Scientist: The target is a ferredoxin from the DPANN group: MAKYRIEFERDKCIGARSCNEECPDNWEMKDDGKSDCSTKDIEEDQLECNMNAAKACPVNAIHIKNTENGEKLI

The starting minibinder is: SNPDKEKEKKLVVKQAKKIVNILRNAGYVEAVSFDPKFVAKTQLRIVKKVAAADGDDDDEDVKEAIKALKDLIKEL

The two are predicted to dock like this:
């Protein structure tokens, strides 16, 4: 079971490429100029780069929560 | 230089200038970022990467975007 869940407000994405820069293993630029993630269910070893992707987003479109207690990390 | 890399560079530079404007205006609208300094530093890295890939160190638009980002980072 994945420990963390990504919630992505893709309609807010402006195509900044920041999430791909910070976390290329999970974030890719798509043909419409916006990004998307390969998986929204991530584990502890994937947390840091996905947190950095969220921090680097100029429009706060990427959110991450702890699935065990519901805490919003970002 | 490669036309595909030039197109990507132009897009990245345009987005970087837009993001500088977003971050400078955050104090007059609801906050759009949790860490604007981190946002600006990430964009600076992206601009530098596309400029290096294109091989054109004298691109004036690239120089302007880099300066705007560096100035913003100092202010934040």

Every structure and binding outcome here is a computed prediction, not a measurement.

The first mutant has tyrosine in place of Phe34, leucine in place of Phe38 and arginine in place of Gln43. On the target, Phe34 contacts Asn60, Phe38 rests against Glu22, Asn52, Lys55 and Ala56, and Gln43 hydrogen-bonds to Ala16's backbone. Briefly, what happens to binding?

Colleague: The substitutions are predicted to impair it greatly, so the starting design remains the incumbent. Tyr34 reaches target Ile74 but loses a backbone hydrogen bond to Asn60, Leu38 keeps only target Lys55 and Ala56, and Arg43 retains the backbone bond. Thinner packing may contribute, though no substitution is isolated.

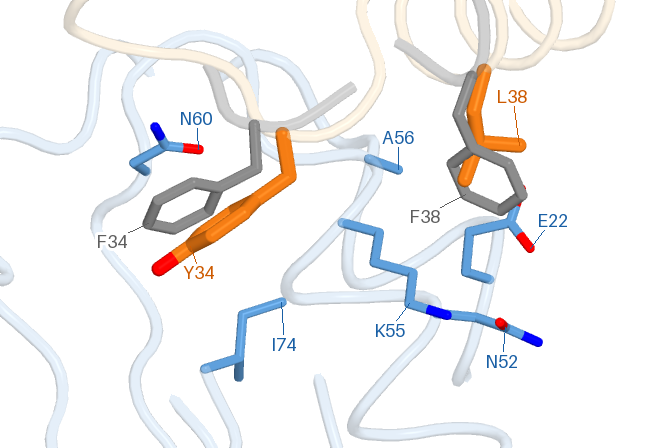
Leucine in place of Phe38 and tyrosine in place of Phe34, old side chains gray and new orange, with target residues including Lys55 and Asn60 blue. Each close-up shows one of several predicted models, with close polar atoms joined by dashes; the text goes by what most predictions agree on, which may be fewer bonds.

Scientist: Next come valine in place of Leu11, phenylalanine in place of Val39 and asparagine in place of Arg45. Leu11 grazes target Arg17, Val39 sits against target Ala56 and Pro58, and Arg45 forms salt bridges with target Glu21 and Glu22. How would you describe the impact?

Colleague: Strongly negative, by prediction, with no reliable placement on the target. Phenylalanine may be too large for valine's niche, and asparagine cannot supply arginine's charge.

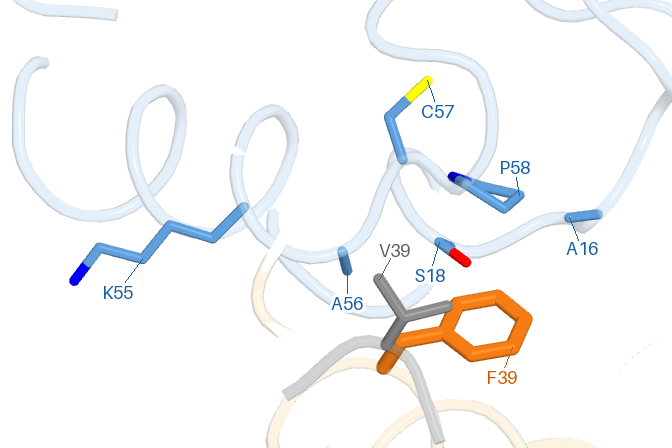
Phenylalanine in place of Val39, with target Ala56, Cys57 and Pro58.

Scientist: Take glycine in place of Ala31 and aspartate in place of Phe34, both in the binder's loop. Ala31 has no lasting contact, while Phe34 leans on target Asn60. Is this change neutral?

Colleague: No, it's predicted to be beneficial, and this becomes the incumbent. Gly31 brushes target Pro58, Val59 and Asn60, and Asp34 only skims Asn60, but binder Ser33 gains a backbone-to-backbone hydrogen bond with target Pro58. Together, the smaller residues may let the loop settle closer.

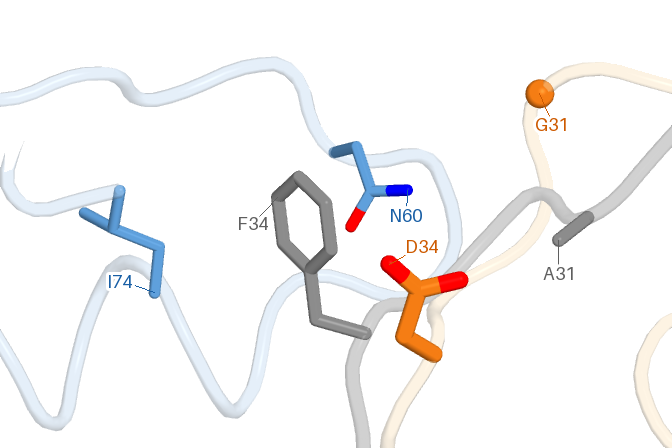
Aspartate in place of Phe34 and glycine in place of Ala31, with target Asn60 and Ile74.

Scientist: In the second helix, consider tyrosine in place of Arg45 and threonine in place of Lys49. Both old residues pair with target Glu21, and Arg45 also with Glu22. True or false: this would favor binding over the incumbent.

Colleague: False; it is expected to disfavor binding heavily, and no convincing complex emerges. That acidic patch on the target probably needs positive partners, and both replacements are uncharged.

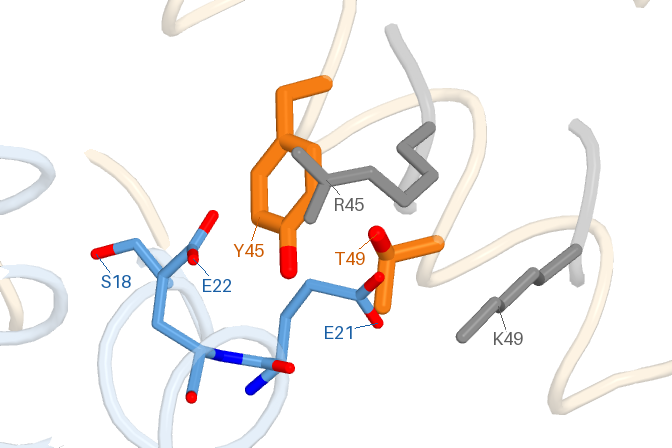
Tyrosine in place of Arg45 and threonine in place of Lys49, overlaid on the incumbent's pose beside target Glu21 and Glu22.

Scientist: Now serine in place of Ile19, asparagine in place of Arg45 and glutamate in place of Lys49. Ile19 nestles against target Ala16 and Pro58; the others make those salt bridges. State whether this is favorable or unfavorable.

Colleague: Very unfavorable, as modelled. Ser19 only grazes target Ile14, Ala16 and Pro58, Asn45 hardly reaches target Glu21, and Glu49 puts a like charge beside it. Binder Lys18 picks up target Ile14, but repulsion and the lost bridges and packing probably outweigh that.

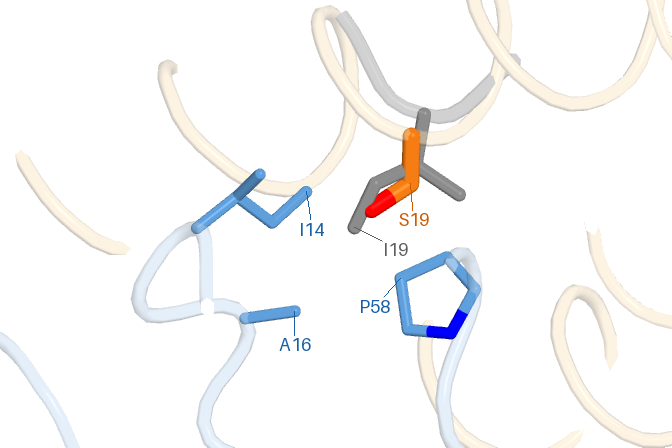
Serine in place of Ile19, with target Ile14, Ala16 and Pro58.

Scientist: The first helix gets tryptophan in place of Glu8, which forms a salt bridge with target Arg17, and tyrosine in place of Ile19, which covers target Ala16 and Pro58. Briefly, the effect on binding?

Colleague: It impairs predicted binding severely. Trp8 lies against target Arg17 without pairing with its charge. Tyr19 contacts target Ile14 and Ala16 and hydrogen-bonds to their backbones, but leaves Pro58. The new bonds apparently cannot repay the losses.

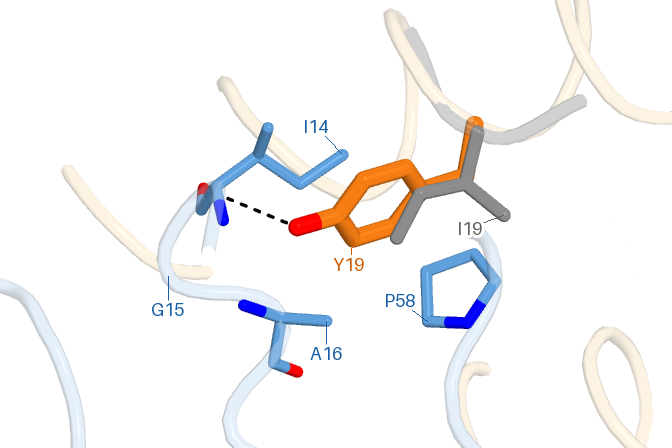
Tyrosine in place of Ile19, with target Ile14, Ala16 and Pro58.

Scientist: Consider asparagine in place of Gln15, leucine in place of Lys18 and alanine in place of Gly27. Only Gln15 has a steady contact, a hydrogen bond to target Ile14's backbone. How would you describe the impact?

Colleague: Most likely negligible, the predictions say, so the incumbent stays. Asn15 bonds to target Gly15's backbone instead, plausibly an even trade, and the other positions still make no lasting contact.

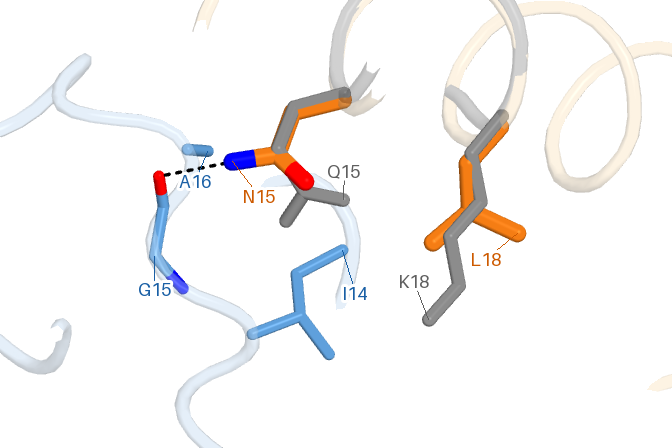
Asparagine in place of Gln15 and leucine in place of Lys18, with target Ile14 and Gly15.

Scientist: Next are methionine in place of Ile22, which just brushes target Ile14, and threonine in place of Val39, which rests on target Ala56 and Pro58. Is that neutral for binding?

Colleague: No, it's computed to be beneficial, and both are carried forward. Met22 packs against target Ile14. Thr39 keeps valine's contacts and adds hydrogen bonds to the backbone of target Lys55 and Ala56. Methionine offers reach, and threonine offers a hydroxyl within nearly valine's shape; either or both could explain the gain.

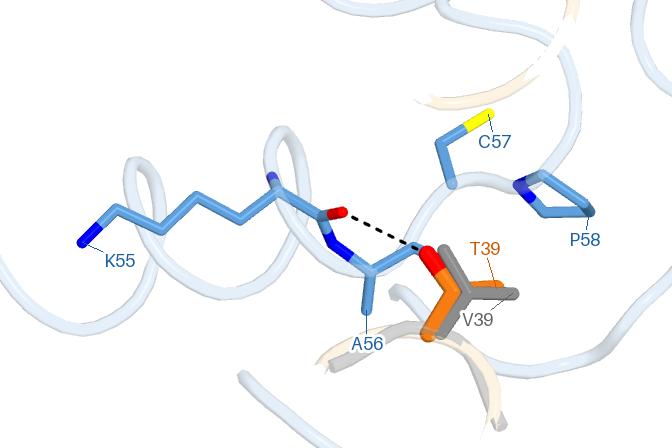
Threonine in place of Val39, with target Lys55, Ala56 and Pro58.

Scientist: Now proline in place of Ile19 and histidine in place of Gln43. Ile19 touches target Ala16 and Pro58, and Gln43 bonds to that alanine's backbone. True or false: this would favor binding.

Colleague: False; predicted binding falls sharply. Pro19 keeps only target Pro58, and His43 touches target Ala16 without the bond. Binder Met22 also loses target Ile14, and Thr39 its bond to target Ala56. Proline may distort the first helix, which could explain losses beyond the substituted sites.

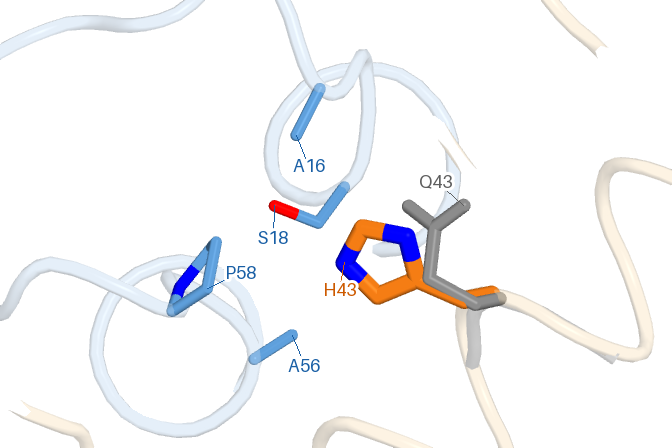
Histidine in place of Gln43, with target Ala16 and Ser18.

Scientist: Take alanine in place of Gly31 and phenylalanine in place of Thr42. Gly31 skims the target's loop around Val59. Thr42 sits among target Ser18, Glu21, Glu22 and Ala56, hydrogen-bonding to Glu22. Favorable or unfavorable?

Colleague: Highly unfavorable in the prediction, with no dependable binding position. The starting design accommodates Ala31, so I suspect crowding by the ring at 42, though this mutant cannot separate them.

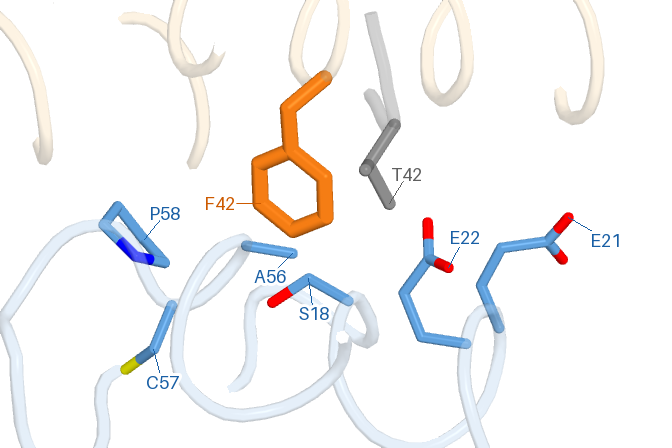
Phenylalanine in place of Thr42, overlaid on the incumbent's pose among target Ser18, Glu21, Glu22 and Ala56.

Scientist: The second helix gets glutamate in place of Phe38, leucine in place of Thr42 and asparagine in place of Gln43. Phe38 and Thr42 both touch target Glu22 and Ala56, and Gln43 bonds to target Ala16. Briefly, what does that do to binding?

Colleague: It is expected to impair it badly, and the binder's placement becomes uncertain. Glutamate would bring negative charge near target Glu22, leucine lacks threonine's hydroxyl, and asparagine may fall short of the backbone.

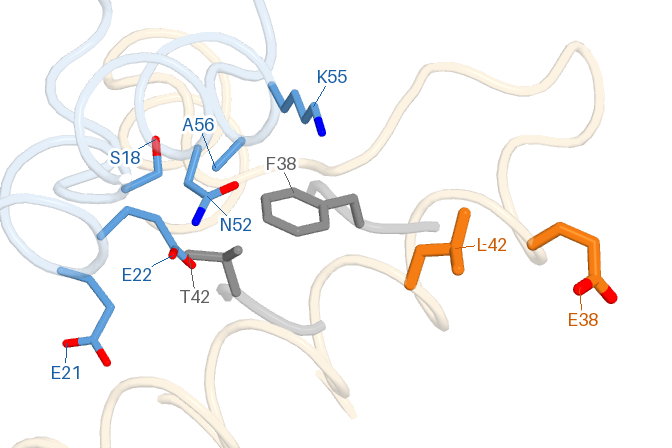
Leucine in place of Thr42 and glutamate in place of Phe38, overlaid on the incumbent's pose near target Glu22, Lys55 and Ala56.

Scientist: Consider arginine in place of Gln15, glycine in place of Phe38 and methionine in place of Gln43. The glutamines bond to the target backbone at Ile14 and Ala16, while Phe38 spans target Glu22, Asn52, Lys55 and Ala56. How would you describe the impact?

Colleague: Very negative, as computed. Arg15 bonds to target Gly15, Gly38 has no steady contact, and Met43 meets target Ala16 without a hydrogen bond. Binder Ile19 gains target Ile14, but Thr39 loses its bond to target Lys55. Exchanging a broad ring for helix-weakening glycine is probably costly.

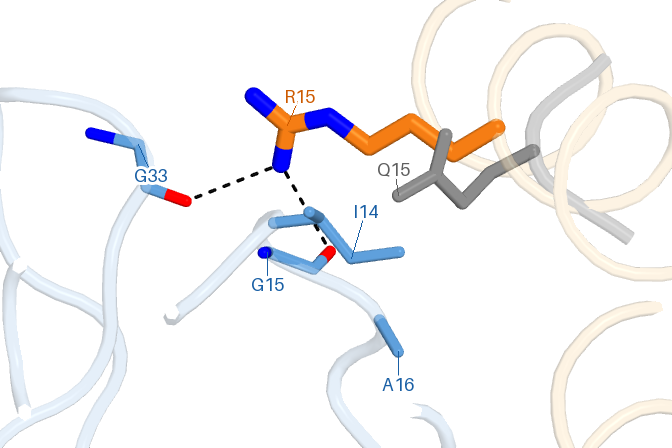
Arginine in place of Gln15, with target Ile14, Gly15 and Ala16.

Scientist: Then leucine in place of Ile19 and serine in place of Gln43. Both old residues contact target Ala16, and Ile19 also meets Pro58. Is this change neutral?

Colleague: No, it's predicted to be highly detrimental, leaving no trustworthy complex. Serine is probably too short for glutamine's bond, and leucine's different branching may fit poorly, but neither is tested alone.

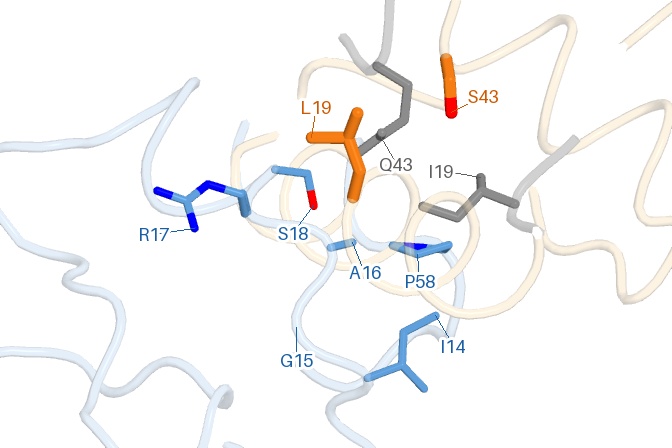
Leucine in place of Ile19 and serine in place of Gln43, overlaid on the incumbent's pose by target Ala16 and Pro58.

Scientist: Next, aspartate in place of Val12, which lies against target Arg17, and isoleucine in place of Gly31, which grazes target Pro58, Val59 and Asn60. True or false: this would favor binding.

Colleague: False; modelled binding is far worse, with no settled arrangement. Isoleucine may push the loop away from the target, and aspartate, despite complementing arginine's charge, removes a nonpolar contact and suits helices poorly.

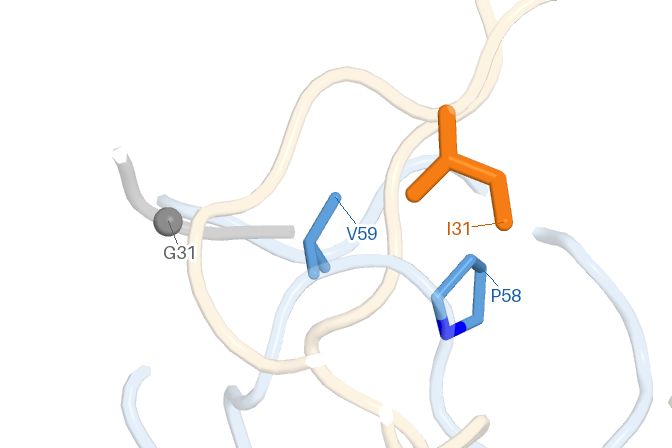
Isoleucine in place of Gly31, overlaid on the incumbent's pose beside target Pro58 and Val59.

Scientist: Now glutamate in place of Leu11, threonine in place of Gln15 and histidine in place of Asp35. Leu11 has no steady contact in the incumbent, Gln15 bonds to target Ile14, and Asp35 brushes target Lys55. State whether this is favorable or unfavorable.

Colleague: Favorable, by prediction, and it becomes the incumbent. Glu11 lightly touches target Arg17, Thr15 rests on target Ala16, and His35 meets target Lys55 and Ile74. Elsewhere, Ile19 gains target Ile14, Met22 gains target Pro58, and Asp34's backbone bonds to target Asn60. The benefit may come from a snugger overall fit.

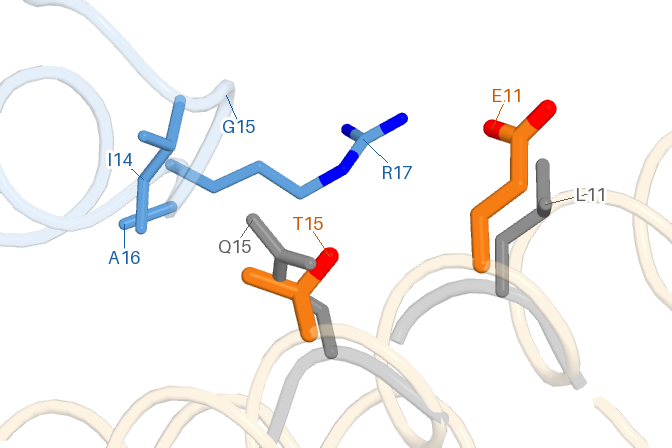
Threonine in place of Gln15 and glutamate in place of Leu11, with target Ile14, Ala16 and Arg17.

Scientist: Take valine in place of Ile46, which contacts target Arg17 and Glu21, and arginine in place of Lys49, which pairs with that glutamate. Briefly, the effect on binding?

Colleague: No appreciable effect is predicted, so the incumbent stands. Val46 keeps both contacts, and Arg49 keeps the salt bridge with less packing. Preserving each residue's chemistry seems sufficient here.

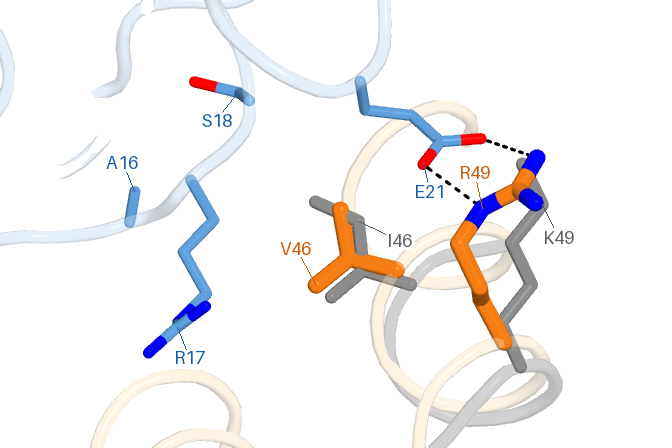
Valine in place of Ile46 and arginine in place of Lys49, with target Arg17 and Glu21.

Scientist: Consider phenylalanine in place of Ile19 and glycine in place of Ile46. Ile19 now covers target Ile14, Ala16 and Pro58, and Ile46 covers target Arg17 and Glu21. How would you describe the impact?

Colleague: Strongly negative, as modelled. Phe19 retains only target Pro58, and Gly46 scarcely reaches target Glu21. Met22 loses target Pro58, while Thr39 and Gln43 lose bonds to target Ala56 and Ala16. Bulk at one site and a gap at another may unseat the binder.

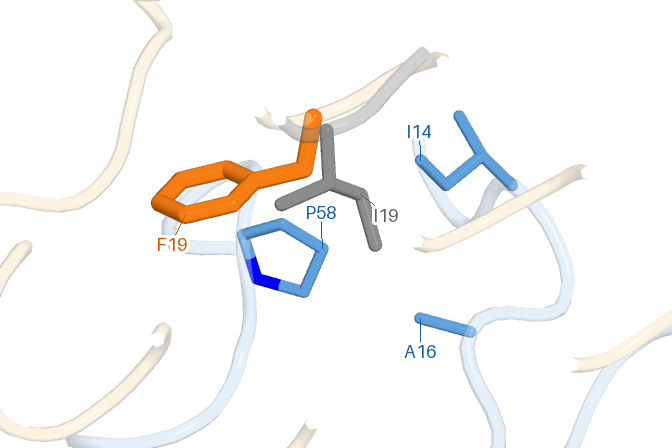
Phenylalanine in place of Ile19, with target Ile14, Ala16 and Pro58.

Scientist: Now valine in place of Ile46 comes with alanine in place of Glu60. Ile46 touches target Arg17 and Glu21; Glu60, in the binder's third helix, has no steady contact. Is this neutral?

Colleague: Yes, neutral in the prediction, and neither is kept. Val46 holds the same contacts, and binder His35 loses target Ile74 at no apparent cost.

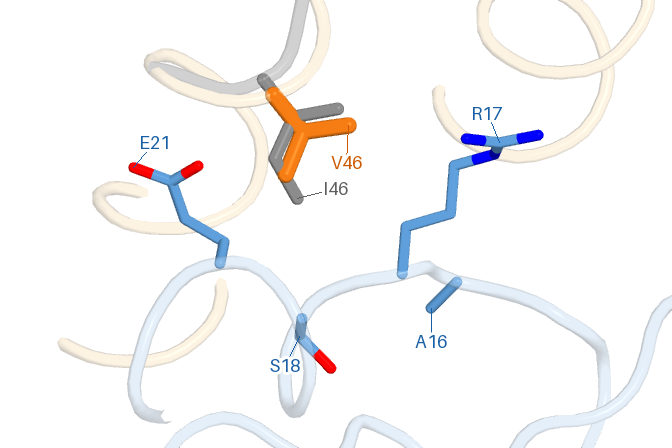
Valine in place of Ile46, with target Arg17 and Glu21.

Scientist: Which design is best overall?

Colleague: The incumbent, carrying Glu11, Thr15, Met22, Gly31, Asp34, His35 and Thr39. It has a confidently modelled interface and is predicted to bind far better than the starting design.

Its sequence is: SNPDKEKEKKEVVKTAKKIVNMLRNAGYVEGVSDHPKFTAKTQLRIVKKVAAADGDDDDEDVKEAIKALKDLIKEL

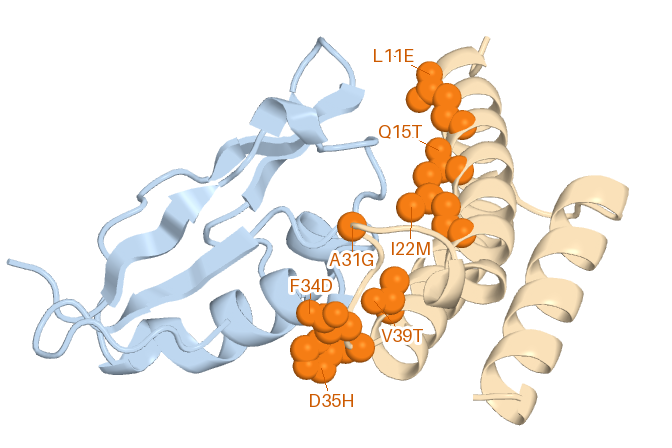
The final complex, target pale blue and binder pale orange, with side chains that differ from the start as orange spheres.

Scientist: So what does this target want from a binder?

Colleague: The predictions favor a close fit against the target's loops at Ile14 to Arg17 and Pro58 to Asn60. The binder's first helix supplies nonpolar Ile19 and Met22 and compact Thr15, with Glu8 and Val12 meeting target Arg17. Its loop does well with glycine at 31, backbone hydrogen bonds from 32 to 34, and histidine at 35.

In the second helix, they favor an aromatic ring at 38, small hydrogen-bonding threonines at 39 and 42, glutamine at 43, and isoleucine or valine at 46. Positive charges at 45 and 49 complement target Glu21 and Glu22, with lysine or arginine serving at 49.

Because substitutions come in groups, these preferences are inferences. Still, the predictions argue against bulk at binder positions 31, 39 and 42, against replacing Ile19, Phe38 or Gln43, and against removing or reversing the positive charge facing the target's glutamates.